A tryptophan on one of the target's helices lay at the centre of this site, with more tryptophans nearby and charged side chains around the rim. The target was the protein annotated as Bacteriocin-protection, YdeI or OmpD-Associated, possibly just one domain of it, and the binder was a helical miniprotein of 94 residues. Every structure and binding outcome here was computed, and none was measured.

Target sequence: MTKREISGGMVHELPEDLKKALIAHPEALETWEDITPLARNEWICWVESAKKIATRNKRINWGCESLSEGKRRPCCWPGCPHR

Starting binder: SKLSEEEEKRLERIQKSLEEVYLENKSKLSKTIREKFITLAQVIMDMLDDPEKGYQMLGEVKQISKEELEKMYEVVKDNKELREFFEELMKENQ

Computed backbone of the complex, before any changes:
Amino acid sequence: MTKREISGGMVHELPEDLKKALIAHPEALETWEDITPLARNEWICWVESAKKIATRNKRINWGCESLSEGKRRPCCWPGCPHR
Amino acid sequence: SKLSEEEEKRLERIQKSLEEVYLENKSKLSKTIREKFITLAQVIMDMLDDPEKGYQMLGEVKQISKEELEKMYEVVKDNKELREFFEELMKENQ
């Protein structure tokens, strides 16, 4: 009943930490649901490709900031290799 | 190449300070300047996570114009370590 369904990516499922951050940032979530499954896959892959947990957490927070500004894809990233 | 321990600690402090200053001031900034802060923060994240990847992203920082860096500098200059960091960036982006 209180479970929220938030769209995932093309091949990557939405991880719980990113999901919680999107819920906490309504403007980021609005962009998230407006972009394509391919674009969401890029964000998820970017977050998951961090080597250190501290970097993963920073990517989540700055990703939400970027999404709130209307960015459709992570800055400066060559793209998900898993397609 | 790897970051020295001293460089890593400096970047960690810069990362934290940059986030704090940005969040305190973002409502007063233009969209373009907010995007440049976000870009810089992402490059620093990548330098700390994987320096080889971070160096590949330095081109994005070099595309920040001198005028844009000066506007960002005015926001951060009261923080000594950020001021010095931005002074280095402004010298390199000539």

The binder's first two helices met that tryptophan, target W62, while the end of helix 2 lay against the target's A50–K52 loop.

## Design 1: Q15I/E24K/D50E

The predicted outcome for Q15I/E24K/D50E, compared with the starting binder, was a large loss. Q15 had rested on target K58, loop residue D50 had formed a salt bridge with target K51, and E24 had no regular partner. The mutant could not be placed reliably, so contacts offered no explanation.

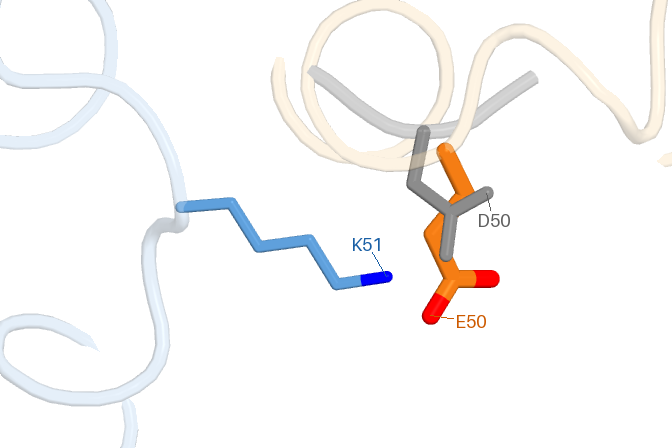
D50E beside target K51, with the old side chain gray, the new one orange and target residues blue. Throughout, dashed lines are the polar contacts of just the one model drawn; the text goes by what most predictions agree on, which may be fewer bonds.

## Design 2: Q15I/K53M

Q15I/K53M seemed to hurt predicted binding. It made the helix 1 neighbour of target K58 nonpolar and removed a helix 3 charge that had no lasting target contact. The pose was again uncertain, leaving the cause open.

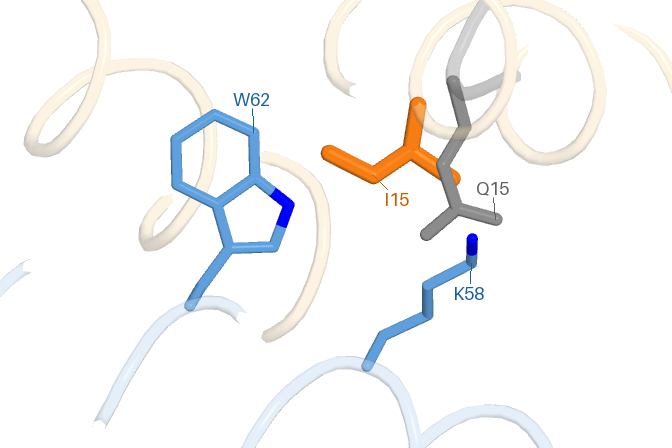
Q15I with target K58 and W62.

## Design 3: K31S/D49R

K31S/D49R was predicted to be detrimental, and gave no dependable complex. On helix 2, K31 had hydrogen-bonded to the backbone of target E69, and D49 to target T55 and the backbone of K51 and K52. A carboxylate accepts hydrogen bonds from backbone amides and arginine cannot, which may have mattered.

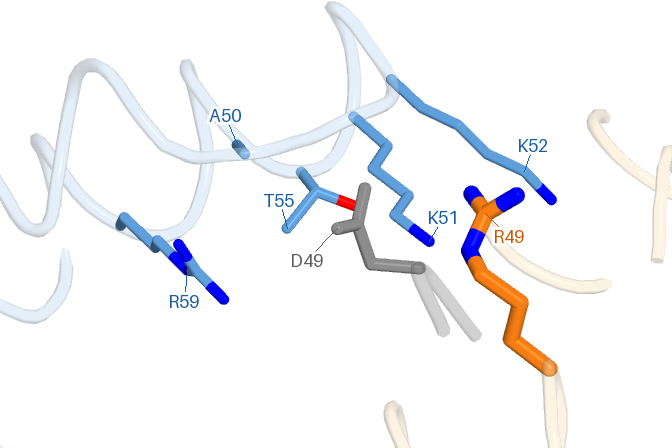
D49R overlaid on the earlier pose, with target A50, K51, K52, T55 and R59.

## Design 4: E19K/Y22N/E60Q

With E19K/Y22N/E60Q, the binder ended up binding worse in the model, without a settled pose. E19 had paired with target K58, Y22 had lain against W62 and E65, and E60 had touched C76. Reversing a charge and removing a ring beside W62 were both plausible costs.

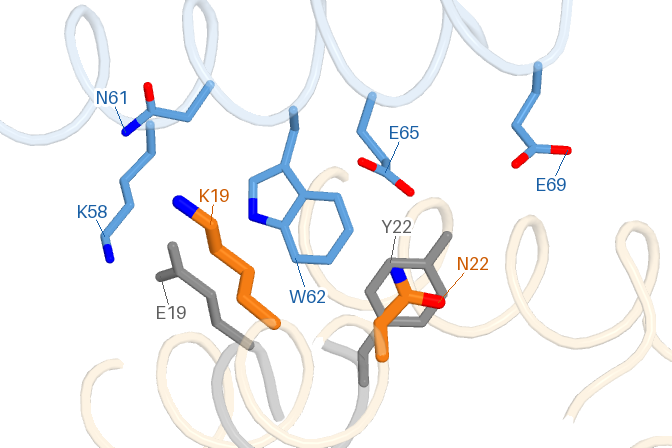
E19K and Y22N overlaid on the earlier pose, with target K58, N61, W62, E65 and E69.

## Design 5: L23F/D50E

Against the starting binder, L23F/D50E was predicted to give a far better binder. L23 had made no consistent contact, but F23 reached from helix 1 to target W62 and E65. E50 still touched target K51, though without the salt bridge, and binder E19 gained a hydrogen bond to N61. The added aromatic packing looked the likelier cause, although neither mutation was tested alone. Both were carried forward.

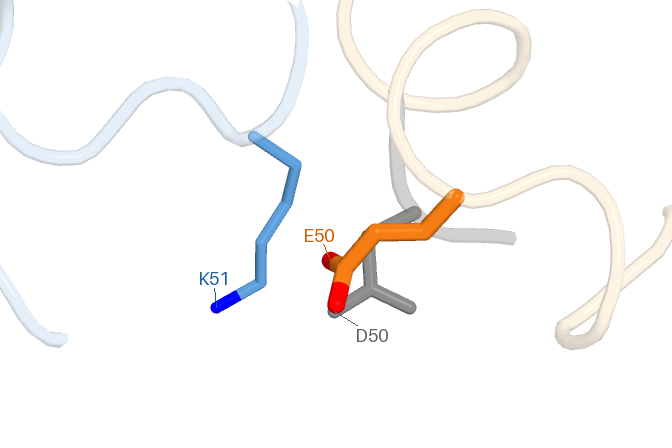
D50E next to target K51.

## Design 6: Y22N/M45D

According to the prediction, Y22N/M45D held the target far worse than the best design so far. No trustworthy pose emerged. M45, on helix 2, had nestled against target K58, R59 and W62, so both mutations put small polar groups where larger side chains had covered the tryptophan.

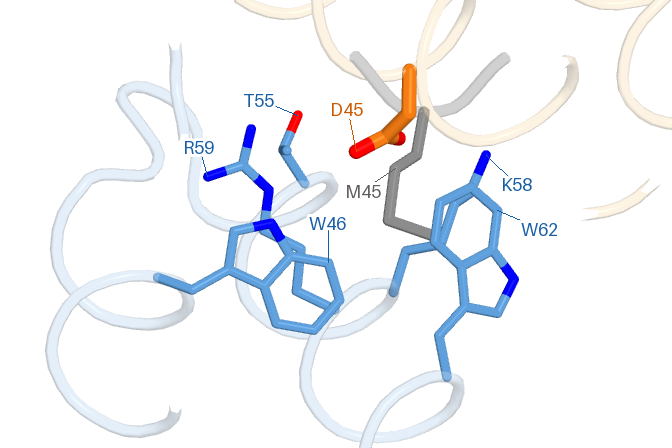
M45D among target W46, T55, K58, R59 and W62.

## Design 7: F23K/M45D/K80E

The computed outcome for F23K/M45D/K80E was a large loss. K23 let go of target W62 and E65, and D45 kept only K58, while position 80 stayed off the interface. Despite the basic neighbours, aspartate apparently could not replace methionine's greasy reach, though the loss of F23 confounded that reading.

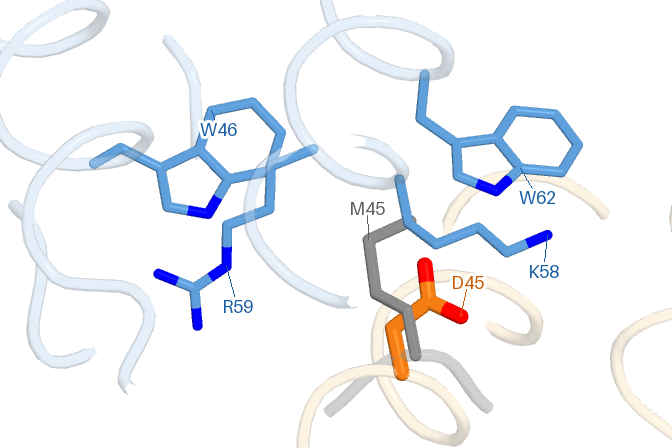
M45D with target W46, K58, R59 and W62.

## Design 8: R34V/L48M

R34V/L48M appeared to weaken predicted binding. On helix 2, V34 still touched target E69 but could not form arginine's salt bridge. M48 kept the hydrogen bond to target K52, as expected for a bond made by the backbone. The lost charge pair was the more obvious suspect, though binder E8 also lost its pairing with K52.

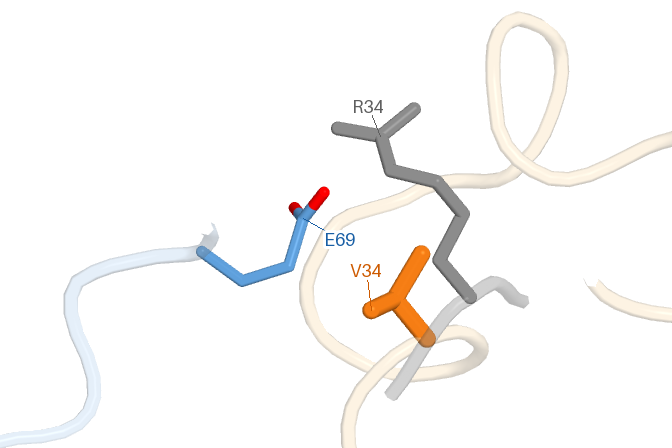
R34V beside target E69.

## Design 9: D49T/E60L

D49T/E60L was predicted to be strongly detrimental, and the binder's position became uncertain. Threonine probably could not reproduce D49's hydrogen bonds to the target loop and T55. Leucine replaced a helix 3 glutamate that by now lay against target W77, and its share was unclear.

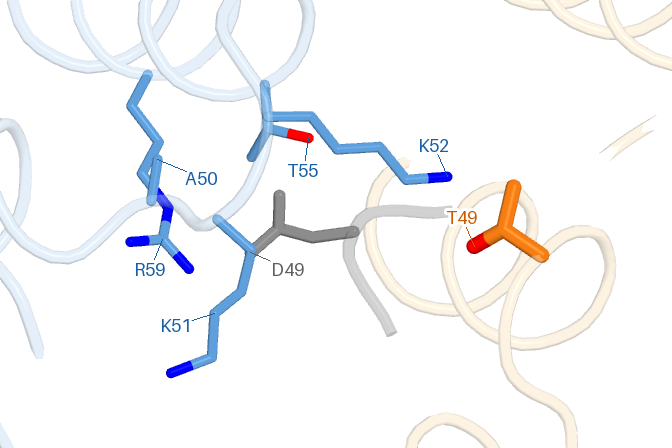
D49T overlaid on the earlier pose, with target A50, K51, K52, T55 and R59.

## Design 10: Y22F/A41H/P51V

With Y22F/A41H/P51V, modelled binding ended up far worse, with no credible pose. F22 lacked the hydroxyl that had bonded to target E65, and histidine may have been too big where A41 sat against W62. Binder P51, which only grazed target K52, could have mattered for starting helix 3.

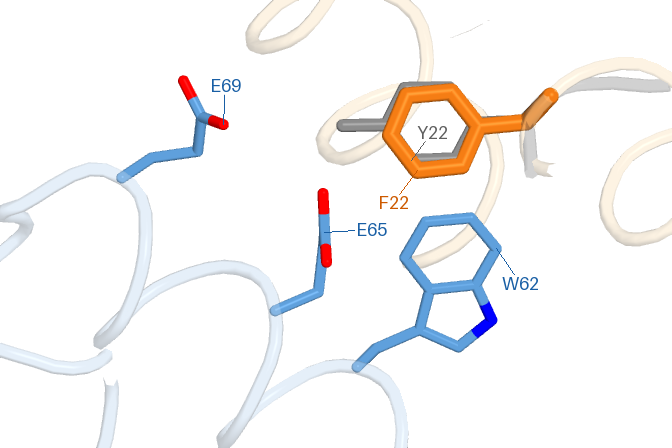
Y22F overlaid on the earlier pose, with target W62, E65 and E69.

## Design 11: K26M/P51M

Against the best design so far, K26M/P51M was predicted to leave a much poorer binder, which could not be placed with confidence. Methionine could not keep the salt bridge from K26, on helix 1, to target E65. The proline was also gone again, so either charge or local shape might have been responsible.

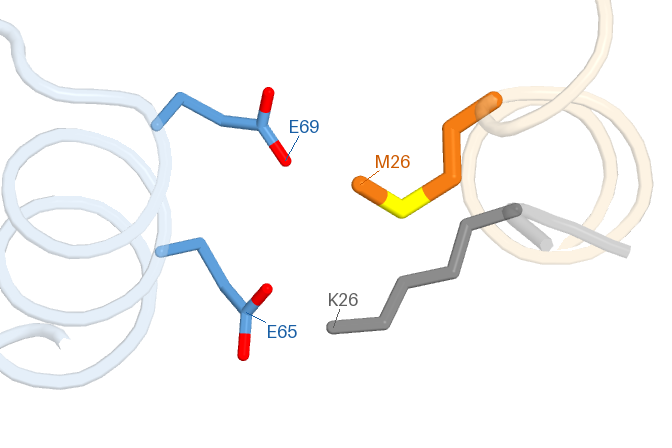
K26M with target E65 and E69.

## Design 12: Q15I/I38F/E60I

According to the prediction, Q15I/I38F/E60I made the binder better at holding the target. On helix 2, I38 had touched target W62, E65 and S66; F38 gave up E65 but extended to W43, W46, K71 and P74, apparently filling a tryptophan-lined pocket. I15 added W62 to its K58 contact, and I60 stayed on W77. Binder L18 and E19 made new contacts with W62, though E19 lost its K58 salt bridge.

F38 was the most striking change, but was not isolated. All these mutations were kept, including Q15I, previously seen only in losing combinations.

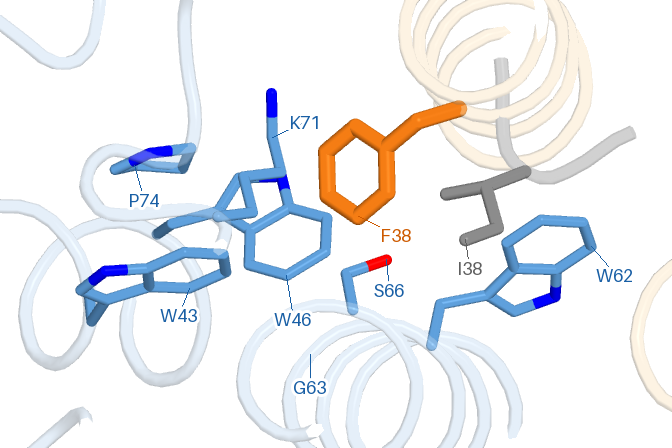
I38F among target W43, W46, W62, G63, S66, K71 and P74.

## Design 13: I44T/I60E/F86I

The predicted outcome for I44T/I60E/F86I was a loss. Restored E60 only brushed target W77 and P78, where isoleucine had sat against the W77 ring. Positions 44 and 86 had no regular target contact, yet binder I15, L18 and F23 all slipped off W62, perhaps through altered packing within the binder.

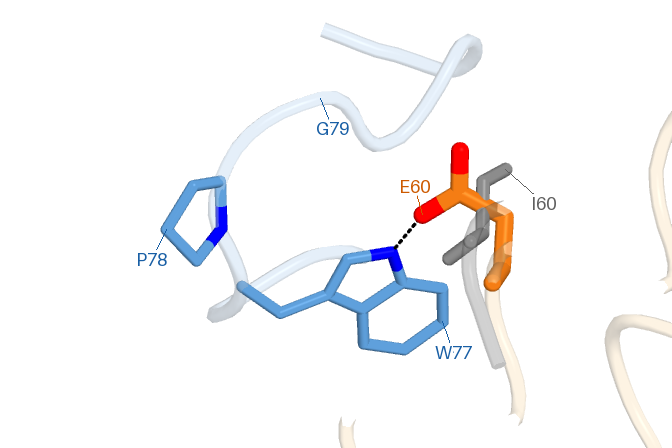
I60E near target W77, P78 and G79.

## Design 14: L18V/F23E/F37L

L18V/F23E/F37L seemed to hurt predicted binding badly. V18 still reached target W62, while L37 lost a marginal contact with it. E23 abandoned the ring packing and put a negative charge beside target E65. Since lysine at 23 had also featured in a large loss, the missing hydrophobic surface probably mattered beyond any repulsion.

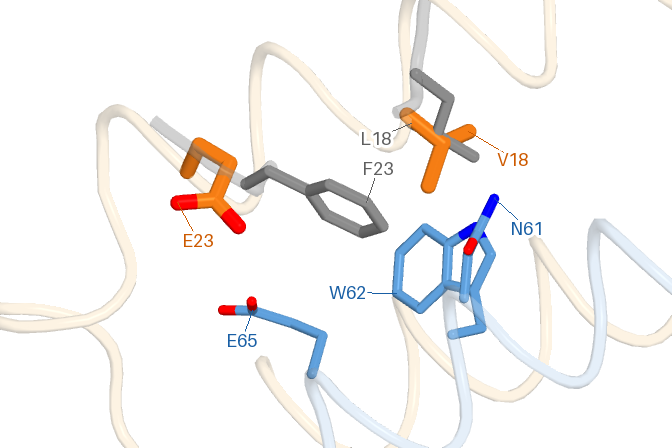
F23E and L18V with target N61, W62 and E65.

## Design 15: E19K/M45R/D49I

E19K/M45R/D49I was predicted to be severely detrimental, and yielded no reliable pose. E19 had hydrogen-bonded to target W62, M45 had fitted among W46, K58, R59 and W62, and D49 had gripped the loop. The mutations likely brought positive charge to a basic patch while removing hydrogen-bond acceptors.

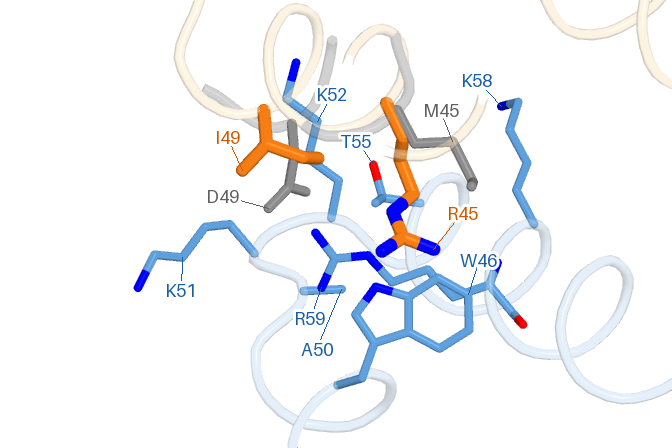
D49I and M45R overlaid on the earlier pose, with target W46, A50, K51, K52, T55, K58 and R59.

## Design 16: T39I/Q56K/F86I

With T39I/Q56K/F86I, the binder ended up binding better in the model. On helix 2, T39 had touched target W77, whereas I39 lay against C76, a reasonable partner for a nonpolar side chain. Binder Q42 gained a hydrogen bond to W46, and K53 one to the S49 backbone, despite nearing target R59. K56 and I86 made no consistent target contact, and F86I had already appeared in a loss, so credit remained uncertain. The whole set was carried forward.

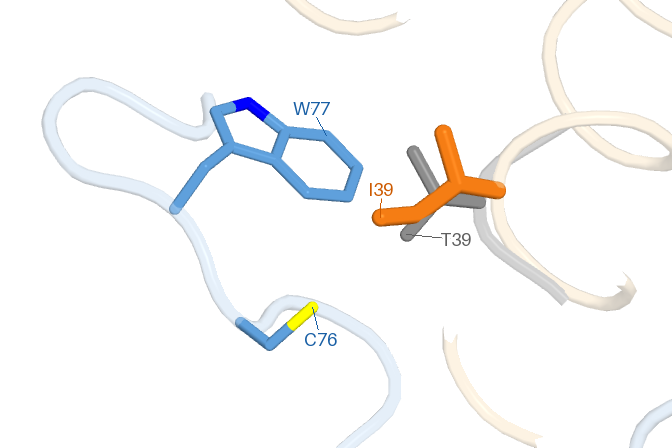
T39I with target C76 and W77.

## Design 17: F38E/D46N

Against the best design so far, F38E/D46N was predicted to leave a poorer binder. E38 hydrogen-bonded to target W62 and paired with K71, but lost W43, W46 and P74. Binder N46 reduced a salt bridge with target R59 to a hydrogen bond, and I15 and L18 left W62. The new polar contacts apparently did not repay these losses.

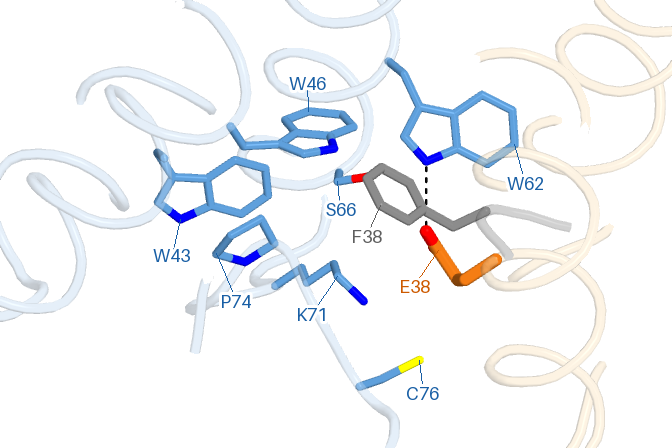
F38E with target W43, W46, W62, S66, K71, P74 and C76.

## What the target wants

The best overall was design 16, carrying Q15I/L23F/I38F/T39I/D50E/Q56K/E60I/F86I. It had a confidently modelled interface and was predicted to bind far better than the starting binder.

Final binder: SKLSEEEEKRLERIIKSLEEVYFENKSKLSKTIREKFFILAQVIMDMLDEPEKGYKMLGIVKQISKEELEKMYEVVKDNKELREFIEELMKENQ

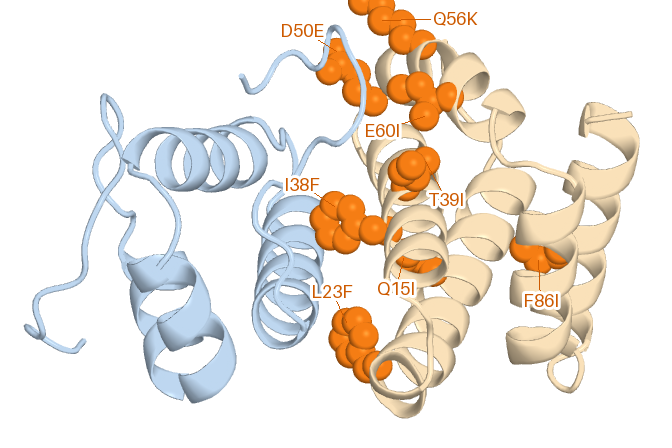
The final complex, with the target pale blue, the binder pale orange and side chains that differ from the start as orange spheres.

Mutations always came in groups, so preferences at single positions remained inferences. The predictions favored a largely hydrophobic collar around target W62, made of binder I15, L18, Y22, F23, A41 and M45. They also favored an aromatic ring at 38 reaching target W43 and W46, and isoleucines at 39 and 60 against C76 and W77.

At the rim, they favored keeping binder D49 to accept hydrogen bonds from the target loop, E19 and Q42 to bond with the tryptophans, an acid at 46 facing R59, and basic residues at 26 and 34 facing E65 and E69. The changes to avoid, by these predictions, were charges at 23, 38 or 45, lysine at 19, and replacement of Y22, D49 or P51.